# Fitting a minibinder to the glycine-rich loop of a Bet v I family protein

A phenylalanine set in a loop of glycines and prolines was the most distinctive residue of this site, with charged strands and a short helix nearby. The target was a Bet v I/Major latex protein domain-containing protein from flowering plants (Mesangiospermae), and the binder was a helical miniprotein of 91 residues.

Target sequence: MKGQLSHELEVNVPAGQAWELYGTIKLVKLVEKEYDTVEEIEVVEGDGGVGTILHIKFKPGTPGFAGYKEKFIEIDNEKRVRVTDVVEGGYLDVGFTLFRVIFEIIEKGSDSCIIKSTIEYELREEAAANASFVSIDTVAKIAEISKNYLLNNRD

Starting binder: SEEEKIKKEMEKFMEKVSDMSKEEKEEKLKTSDYQELYQRFMGRYIFNRLPGEDALKLQTPKNLLKLQKRFVDFVINGGKYEDVIDFFKSQ

Backbone model:
Amino acid sequence: MKGQLSHELEVNVPAGQAWELYGTIKLVKLVEKEYDTVEEIEVVEGDGGVGTILHIKFKPGTPGFAGYKEKFIEIDNEKRVRVTDVVEGGYLDVGFTLFRVIFEIIEKGSDSCIIKSTIEYELREEAAANASFVSIDTVAKIAEISKNYLLNNRD
Amino acid sequence: SEEEKIKKEMEKFMEKVSDMSKEEKEEKLKTSDYQELYQRFMGRYIFNRLPGEDALKLQTPKNLLKLQKRFVDFVINGGKYEDVIDFFKSQ
Repeated sequence: MKGQLSHELEVNVPAGQAWELYGTIKLVKLVEKEYDTVEEIEVVEGDGGVGTILHIKFKPGTPGFAGYKEKFIEIDNEKRVRVTDVVEGGYLDVGFTLFRVIFEIIEKGSDSCIIKSTIEYELREEAAANASFVSIDTVAKIAEISKNYLLNNRD
Repeated sequence: SEEEKIKKEMEKFMEKVSDMSKEEKEEKLKTSDYQELYQRFMGRYIFNRLPGEDALKLQTPKNLLKLQKRFVDFVINGGKYEDVIDFFKSQ
């Protein structure tokens, strides 16, 4: 069983500024600081480039997974695309065979862009009911946090 | 293997807390480190040892949360690692 969800948020900042956030470790640090249910995001391996592995830990009592590891699979600075896969725990422990987040910064003009966030996932057929674990809300909240940050730091 | 590693981590954790008071166990079982260990243990070890139909039913978000609470009570009340499989089979 396969599925996909996406979210778009328009932000009145240049695409390059949004990409400096989304294409580097800066997004990780912002989410760790501002995302209320995140307890810690540890860089287990890498320097923020392709191959970087993050361990995301959520606060005790947060609904859903307590934590999991993600790996940066692709960072394309020309297309402003970042692809991250879950590689340990979380979704993989309940029948997912793929859980992939794709961030893309789409230029709208010299002073505006769209933050596009896509979740692609695959489940074993016997675990199809667990598609209910998938929600766009996490990446949408990350986009809102990022919008607020970018608007407050335009210079 | 990853299955054997997670099994040993949970066994070691339960041995470590076995001599603690109920209040001390409660404190350890509230941590995100414990909750992550529990979820990995369920996904990598326990669900592979249950009949397939039962494992699928227990993997839903609602049932995973329910089982987590029941397992916390099991540990707090002196449950031992050797009884874990039978505990989950009875759920």

Every structure and binding outcome here was a prediction from a modelled interface, not a measurement.

At the start, the binder's helix 3 lay along the target's P60–G67 loop. Binder Q39 packed against that phenylalanine, target F65, and hydrogen-bonded to the backbone on either side. Binder D33 formed a salt bridge with target K57, while binder P61 and L64 rested on target F133. Each candidate was made from the running best and compared with it.

## The strand edge

The first candidate carried S32Y, which produced weaker predicted binding. The binder's small serine had hydrogen-bonded to target E39 and packed against target P60. The tyrosine variant could not be placed with confidence, so crowding by the ring was only a plausible explanation. The starting design remained the running best.

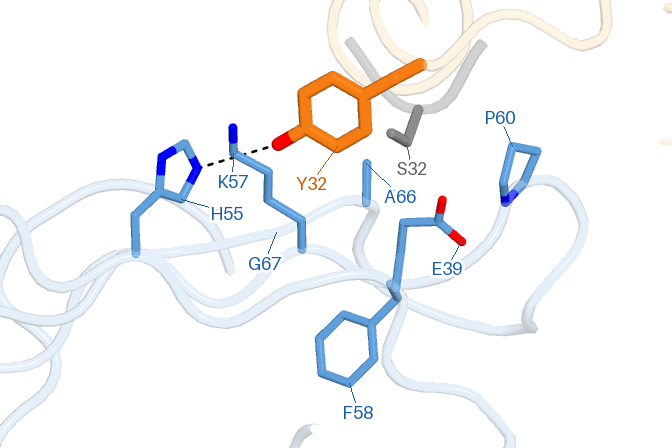
S32Y near target E39, K57 and P60, with the old side chain in gray, the new one in orange and target residues in blue. The close-ups each come from a single predicted structure, whose polar contacts are dashed; the text counts only contacts that most of the models share.

## Around the target's V94 and F133

In comparison to the running best, the candidate with E53K, Q59N and L65Y showed a gain in predicted affinity. Binder position 53, in a loop, made no lasting contact either way. In helix 4, Q59 had only grazed the target, whereas the shorter N59 packed on target V94 and hydrogen-bonded through its backbone to target N130. In helix 5, Y65 reached target G61 and P63, which leucine had not, and bonded to the G61 backbone. Either position could have helped, and all three swaps were kept.

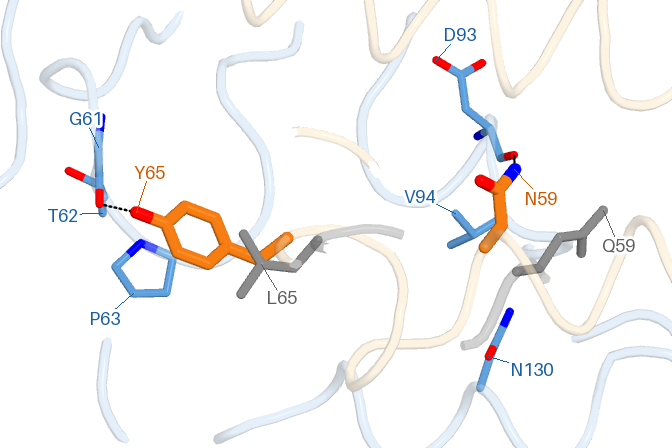
Q59N and L65Y beside target G61, P63, V94 and N130.

What F47L did to modelled binding was improve it. The phenylalanine in binder helix 3 had no stable target contact, and the leucine merely brushed target D93. So faint a contact did not explain the gain, but the swap was carried forward.

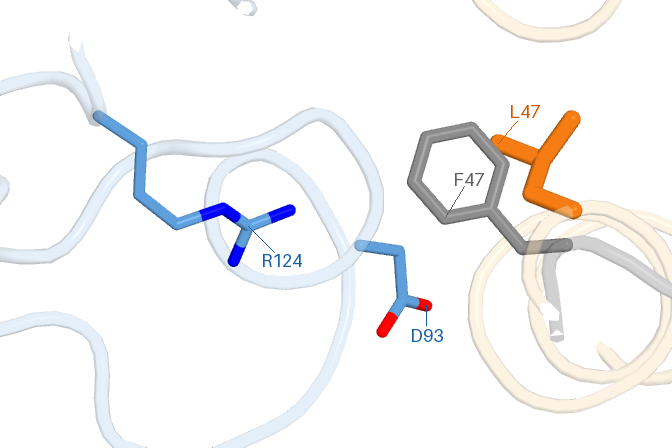
F47L with target D93 and R124.

With L64F, the binder was predicted to hold the target more tightly. The leucine in helix 5 had touched target G64, F65 and F133. Phenylalanine kept both aromatic partners and reached target V94 in place of G64, while binder P61 gained packing on target N130. The broader ring probably filled this hydrophobic patch more completely. This candidate became the running best.

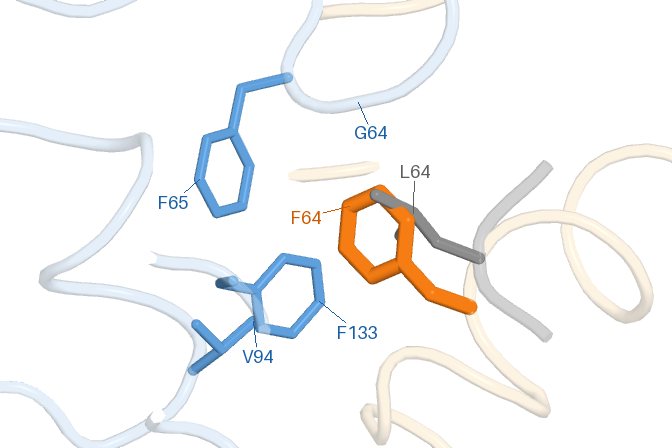
L64F among target G64, F65, V94 and F133.

## Both flanks of the target loop

The model suggested that S32Y with K62E left affinity far lower than before. Binder Y32 gave up target E39 and P60, instead bonding to target H55 and packing on H55, K57 and A66. The binder shifted, losing its D33 salt bridge and the hydrogen bond from its E36 to target H55. Binder position 62 had no persistent contact with either charge, making tyrosine the likelier cause. Neither swap was kept.

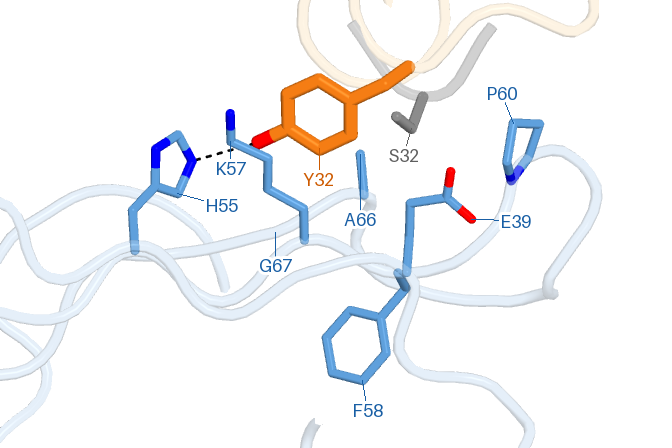
S32Y near target E39, H55, K57 and A66.

The candidate combining S32Y, K62E and F88L was expected to bind worse than the running best. Y32 again moved onto target H55, K57 and A66, and the shifted binder lost its D33 salt bridge and the bond from its Q35 to the target G61 backbone. Binder E62 only skimmed target P63. The drop was milder than without F88L, although that helix 6 position had no regular contact to explain why. All three swaps were discarded.

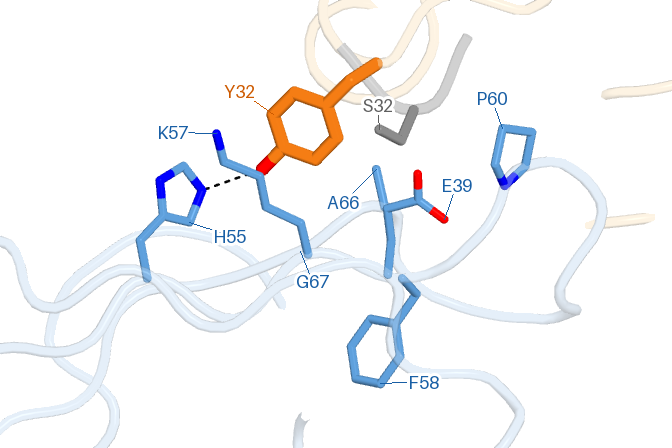
S32Y with target H55, K57, P60 and A66.

Together, N59F, F64L and Y65K produced much weaker predicted binding. Binder F59 still packed on target V94 but lacked the asparagine's hydrogen bonds, which by then involved target D93 as well as N130. Binder L64 lost hold of the hydrophobic patch, and K65 let go of target P63. Undoing L64F probably contributed, given its earlier gain, but the combination hid each swap's share. The running best stood.

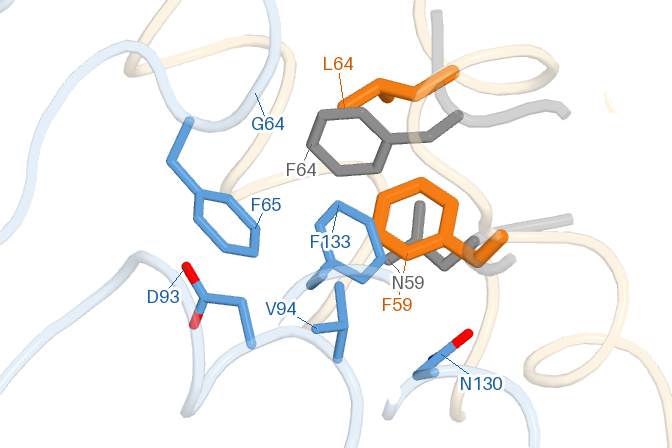
N59F and F64L near target F65, D93, V94, N130 and F133.

Compared with the running best, the candidate bearing E36N, L56R and F64Y showed a large loss of computed affinity and was set aside. Binder E36 had engaged target H55 and G67, binder L56 had packed on target E126 and A127, and binder F64 had occupied the hydrophobic patch. No reliable pose emerged for the variant. A tyrosine hydroxyl can be costly to bury without a partner, but no single swap could be blamed.

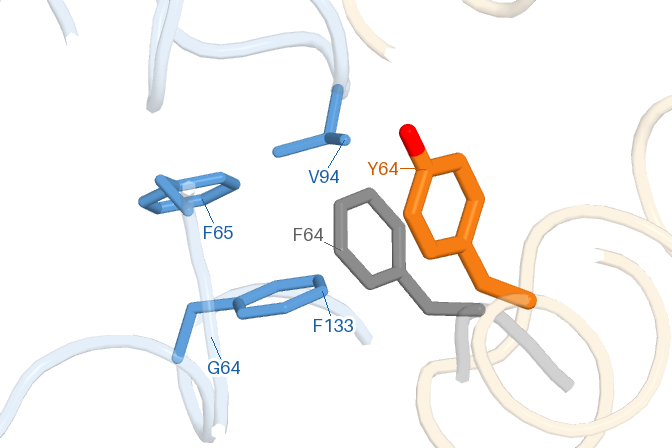
F64Y laid onto the earlier design's pose, beside target G64, F65, V94 and F133.

What S32Y with Q35R did to predicted binding was reduce it sharply. Both swaps put long or bulky side chains on helix 3, where binder S32 had bonded to target E39 and binder Q35 to the target G61 backbone. Crowding was conceivable, but the pose was too uncertain to show it. Neither was retained.

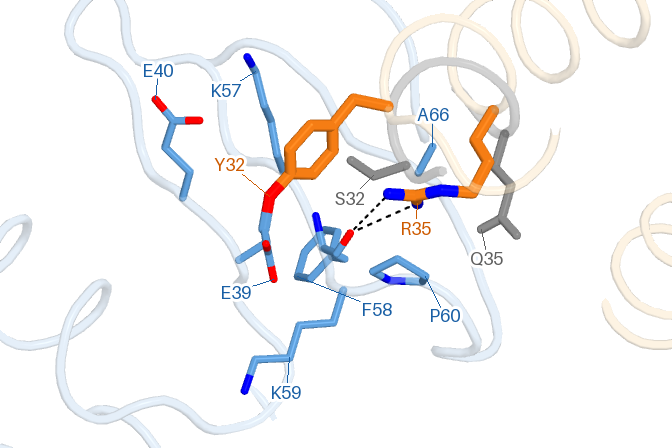
S32Y and Q35R near target E39, K57, F58, P60 and A66.

## The backbone of the target loop

With K30I and Y65N, the modelled binder gripped the target more tightly. Position 30, in binder helix 2, made only glancing contact with target P60 before and after. Binder N65 traded the tyrosine's packing on target P63 for a hydrogen bond to the target G64 backbone, and binder F64 gained packing on that glycine. Glycine leaves its backbone accessible, which plausibly suited a short amide. The credit could not be divided, and both swaps entered the running best.

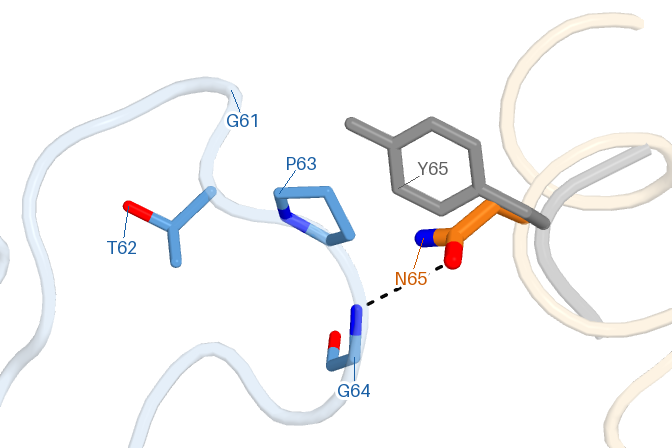
Y65N beside target G61, T62, P63 and G64.

The model suggested that S32Y alone left the affinity of this new running best far lower. The ring again abandoned target E39 and P60 for H55, K57 and A66. In the shifted pose, binder Q39 gained hydrogen bonds to target G67 and D93, but binder D33 lost its salt bridge and Q35 its backbone bond. Tyrosine was therefore enough to cause the rearrangement, and the new contacts apparently did not repay the old. Serine stayed.

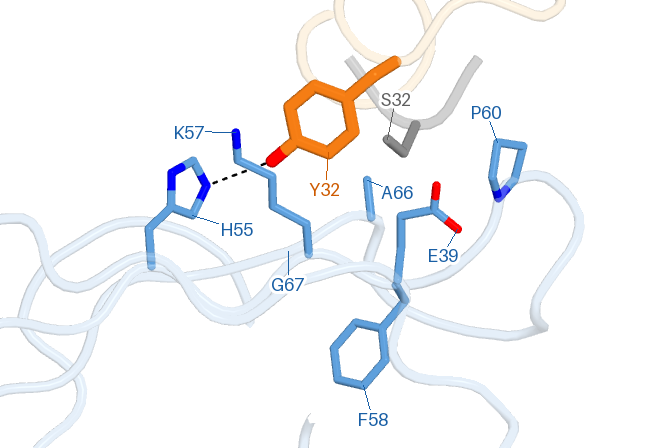
S32Y among target E39, H55, K57, P60 and A66.

The S32Y and N65Y candidate probably bound much worse, by the prediction. Binder Y32 spread across target H55, K57, A66 and G67, with the same shift and the same losses at binder D33 and Q35. Binder Y65 packed on target G61 and P63 in place of the bond to G64. Restoring that ring did not rescue S32Y, and the pair was dropped.

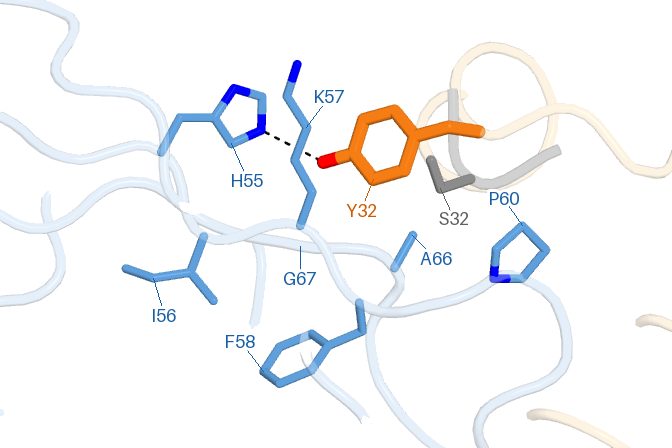
S32Y against target H55, K57, A66 and G67.

## Helix 3 and the target's charged residues

Q35E with E36N produced far weaker computed binding. Binder E35 kept the bond to the target G61 backbone and added packing on P60. The shorter, neutral N36 left target H55 and G67 and touched only A66. The binder also lost salt bridges from its D33 to target K57 and from its R40 to target E88. Asparagine may have been too short to reach the histidine, though the new charge at position 35 could also have mattered. Neither swap survived.

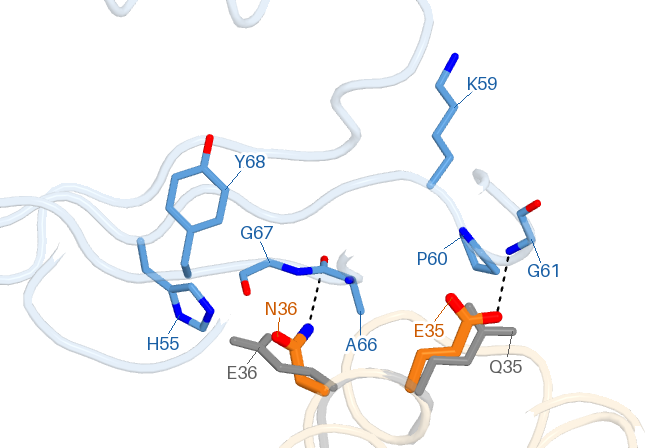
E36N and Q35E near target H55, P60, G61, A66 and G67.

Against the running best, the candidate with S32Y, K62E and N65Y showed a steep loss of predicted affinity. Binder Y32 once more settled on target H55 and its neighbours, and the displaced binder lost its D33 and Q35 bonds. Binder E62 grazed target P63, while Y65 exchanged the target G64 bond for packing on G61 and P63. The pattern resembled S32Y alone, and nothing was carried forward.

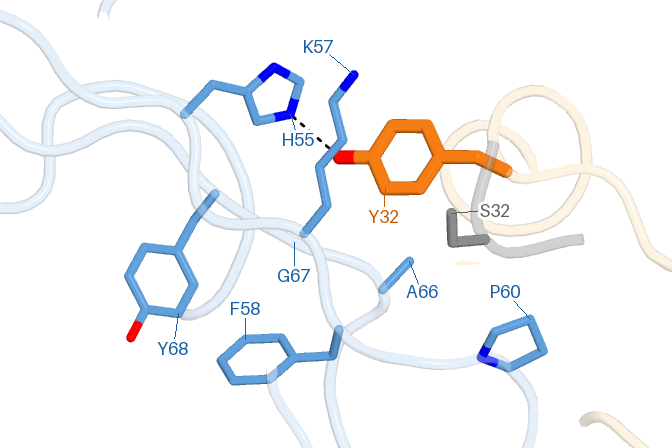
S32Y beside target H55, K57, A66 and G67.

What Q35E, E36V and R40Y did to modelled binding was cut it severely. Binder E35 still bonded to target G61, but V36, with no polar group for target H55, touched only A66. Binder R40 had formed salt bridges with target E88 and D93, whereas Y40 merely packed on target G89. Binder S32 also lost its bond to target E39. Removing charge pairing probably hurt, though no swap was isolated. The running best was unchanged.

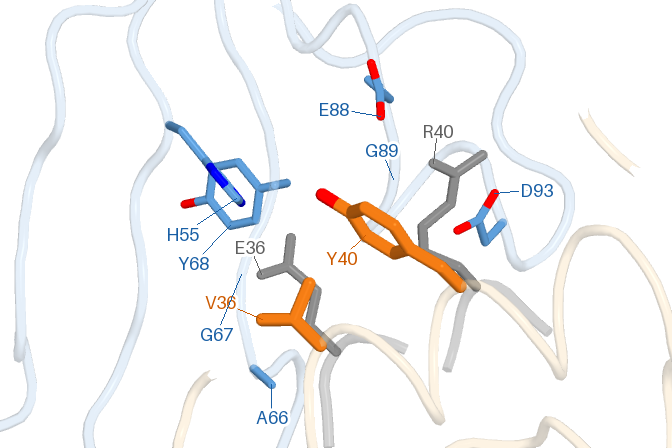
R40Y and E36V near target H55, A66, E88, G89 and D93.

## Beyond the contact surface

With I76A, the binder was predicted to hold the target about as well as the running best. Neither side chain at this helix 5 position made sustained contact with the target, which fitted the neutral result. Binder N65 picked up packing on target P63 without evident benefit, and isoleucine was retained.

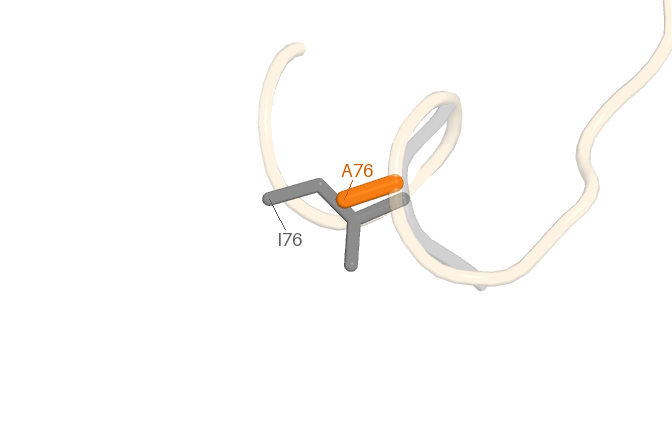
I76A, with no target residue close enough to be drawn.

## Around the target's P60 and H55

The model suggested that I30K with Q35R left affinity much lower than before. Binder position 30 still only brushed target P60. Binder R35 bonded to the backbone of target F58 instead of G61 and packed on P60 and A66. Meanwhile, binder S32 lost its packing on P60, and binder R40 its salt bridge to target E88. The longer arginine may have unsettled helix 3, but it was never tested alone. Both swaps were rejected.

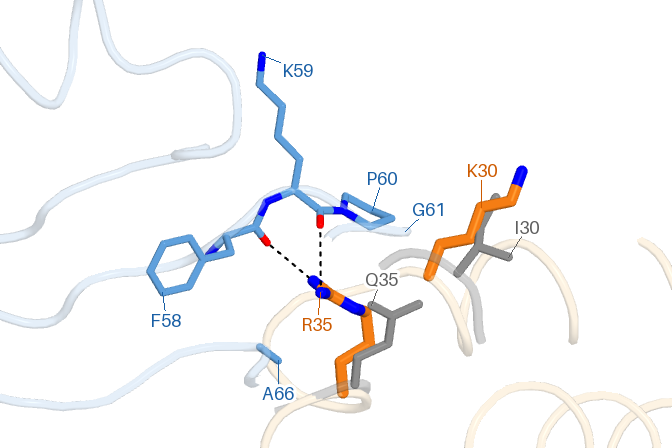
Q35R and I30K near target F58, P60, G61 and A66.

The E36Q and R44F candidate was expected to bind worse. Binder Q36 preserved the hydrogen bond to target H55, and F44 packed on target D93 as arginine had. However, binder S32 left target E39 and P60 for the F58 and A66 backbone, and binder Q35 lost its bond to target G61. Keeping glutamate's length may have made this loss milder than those involving N36 or V36, though the accompanying swaps differed. Neither swap was adopted.

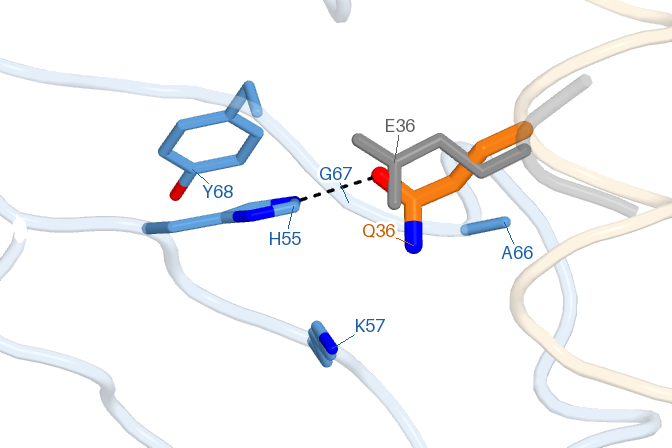
E36Q among target H55, K57, A66 and G67.

## What the target favored

The best design overall was the candidate that added K30I and Y65N to the earlier gains. Relative to the start, it carried K30I, F47L, E53K, Q59N, L64F and L65N. Its interface was confidently modelled, and its predicted binding was far stronger.

Final binder: SEEEKIKKEMEKFMEKVSDMSKEEKEEKLITSDYQELYQRFMGRYILNRLPGKDALKLNTPKNFNKLQKRFVDFVINGGKYEDVIDFFKSQ

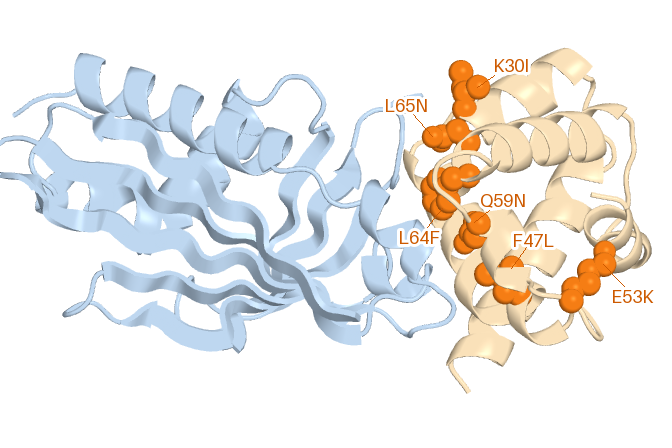
The whole final complex, with the target in pale blue, the binder in pale orange and side chains that differ from the start as orange spheres.

The predictions favored a polar helix 3 along the target's strands and loop. On the binder, that meant a small S32 beside target E39 and P60, an acidic D33 opposite target K57, and E36 reaching target H55. Binder Q35 and Q39 supplied amides for the loop backbone, while a basic R40 faced target E88 and D93, with R44 alongside.

Across the loop, they favored an aromatic binder F64 among target F65, V94 and F133, supported by binder L56 and P61. Short amides served at binder N59, against target V94, and N65, at the target G64 backbone, although both arrived with other swaps. Binder L47 was preferred for reasons the contacts did not reveal.

The clearest thing to avoid was tyrosine at binder position 32, which lowered predicted binding in every candidate that carried it. Combinations that changed Q35, shortened or neutralized E36, removed the charge of R40 or replaced F64 were also disfavored.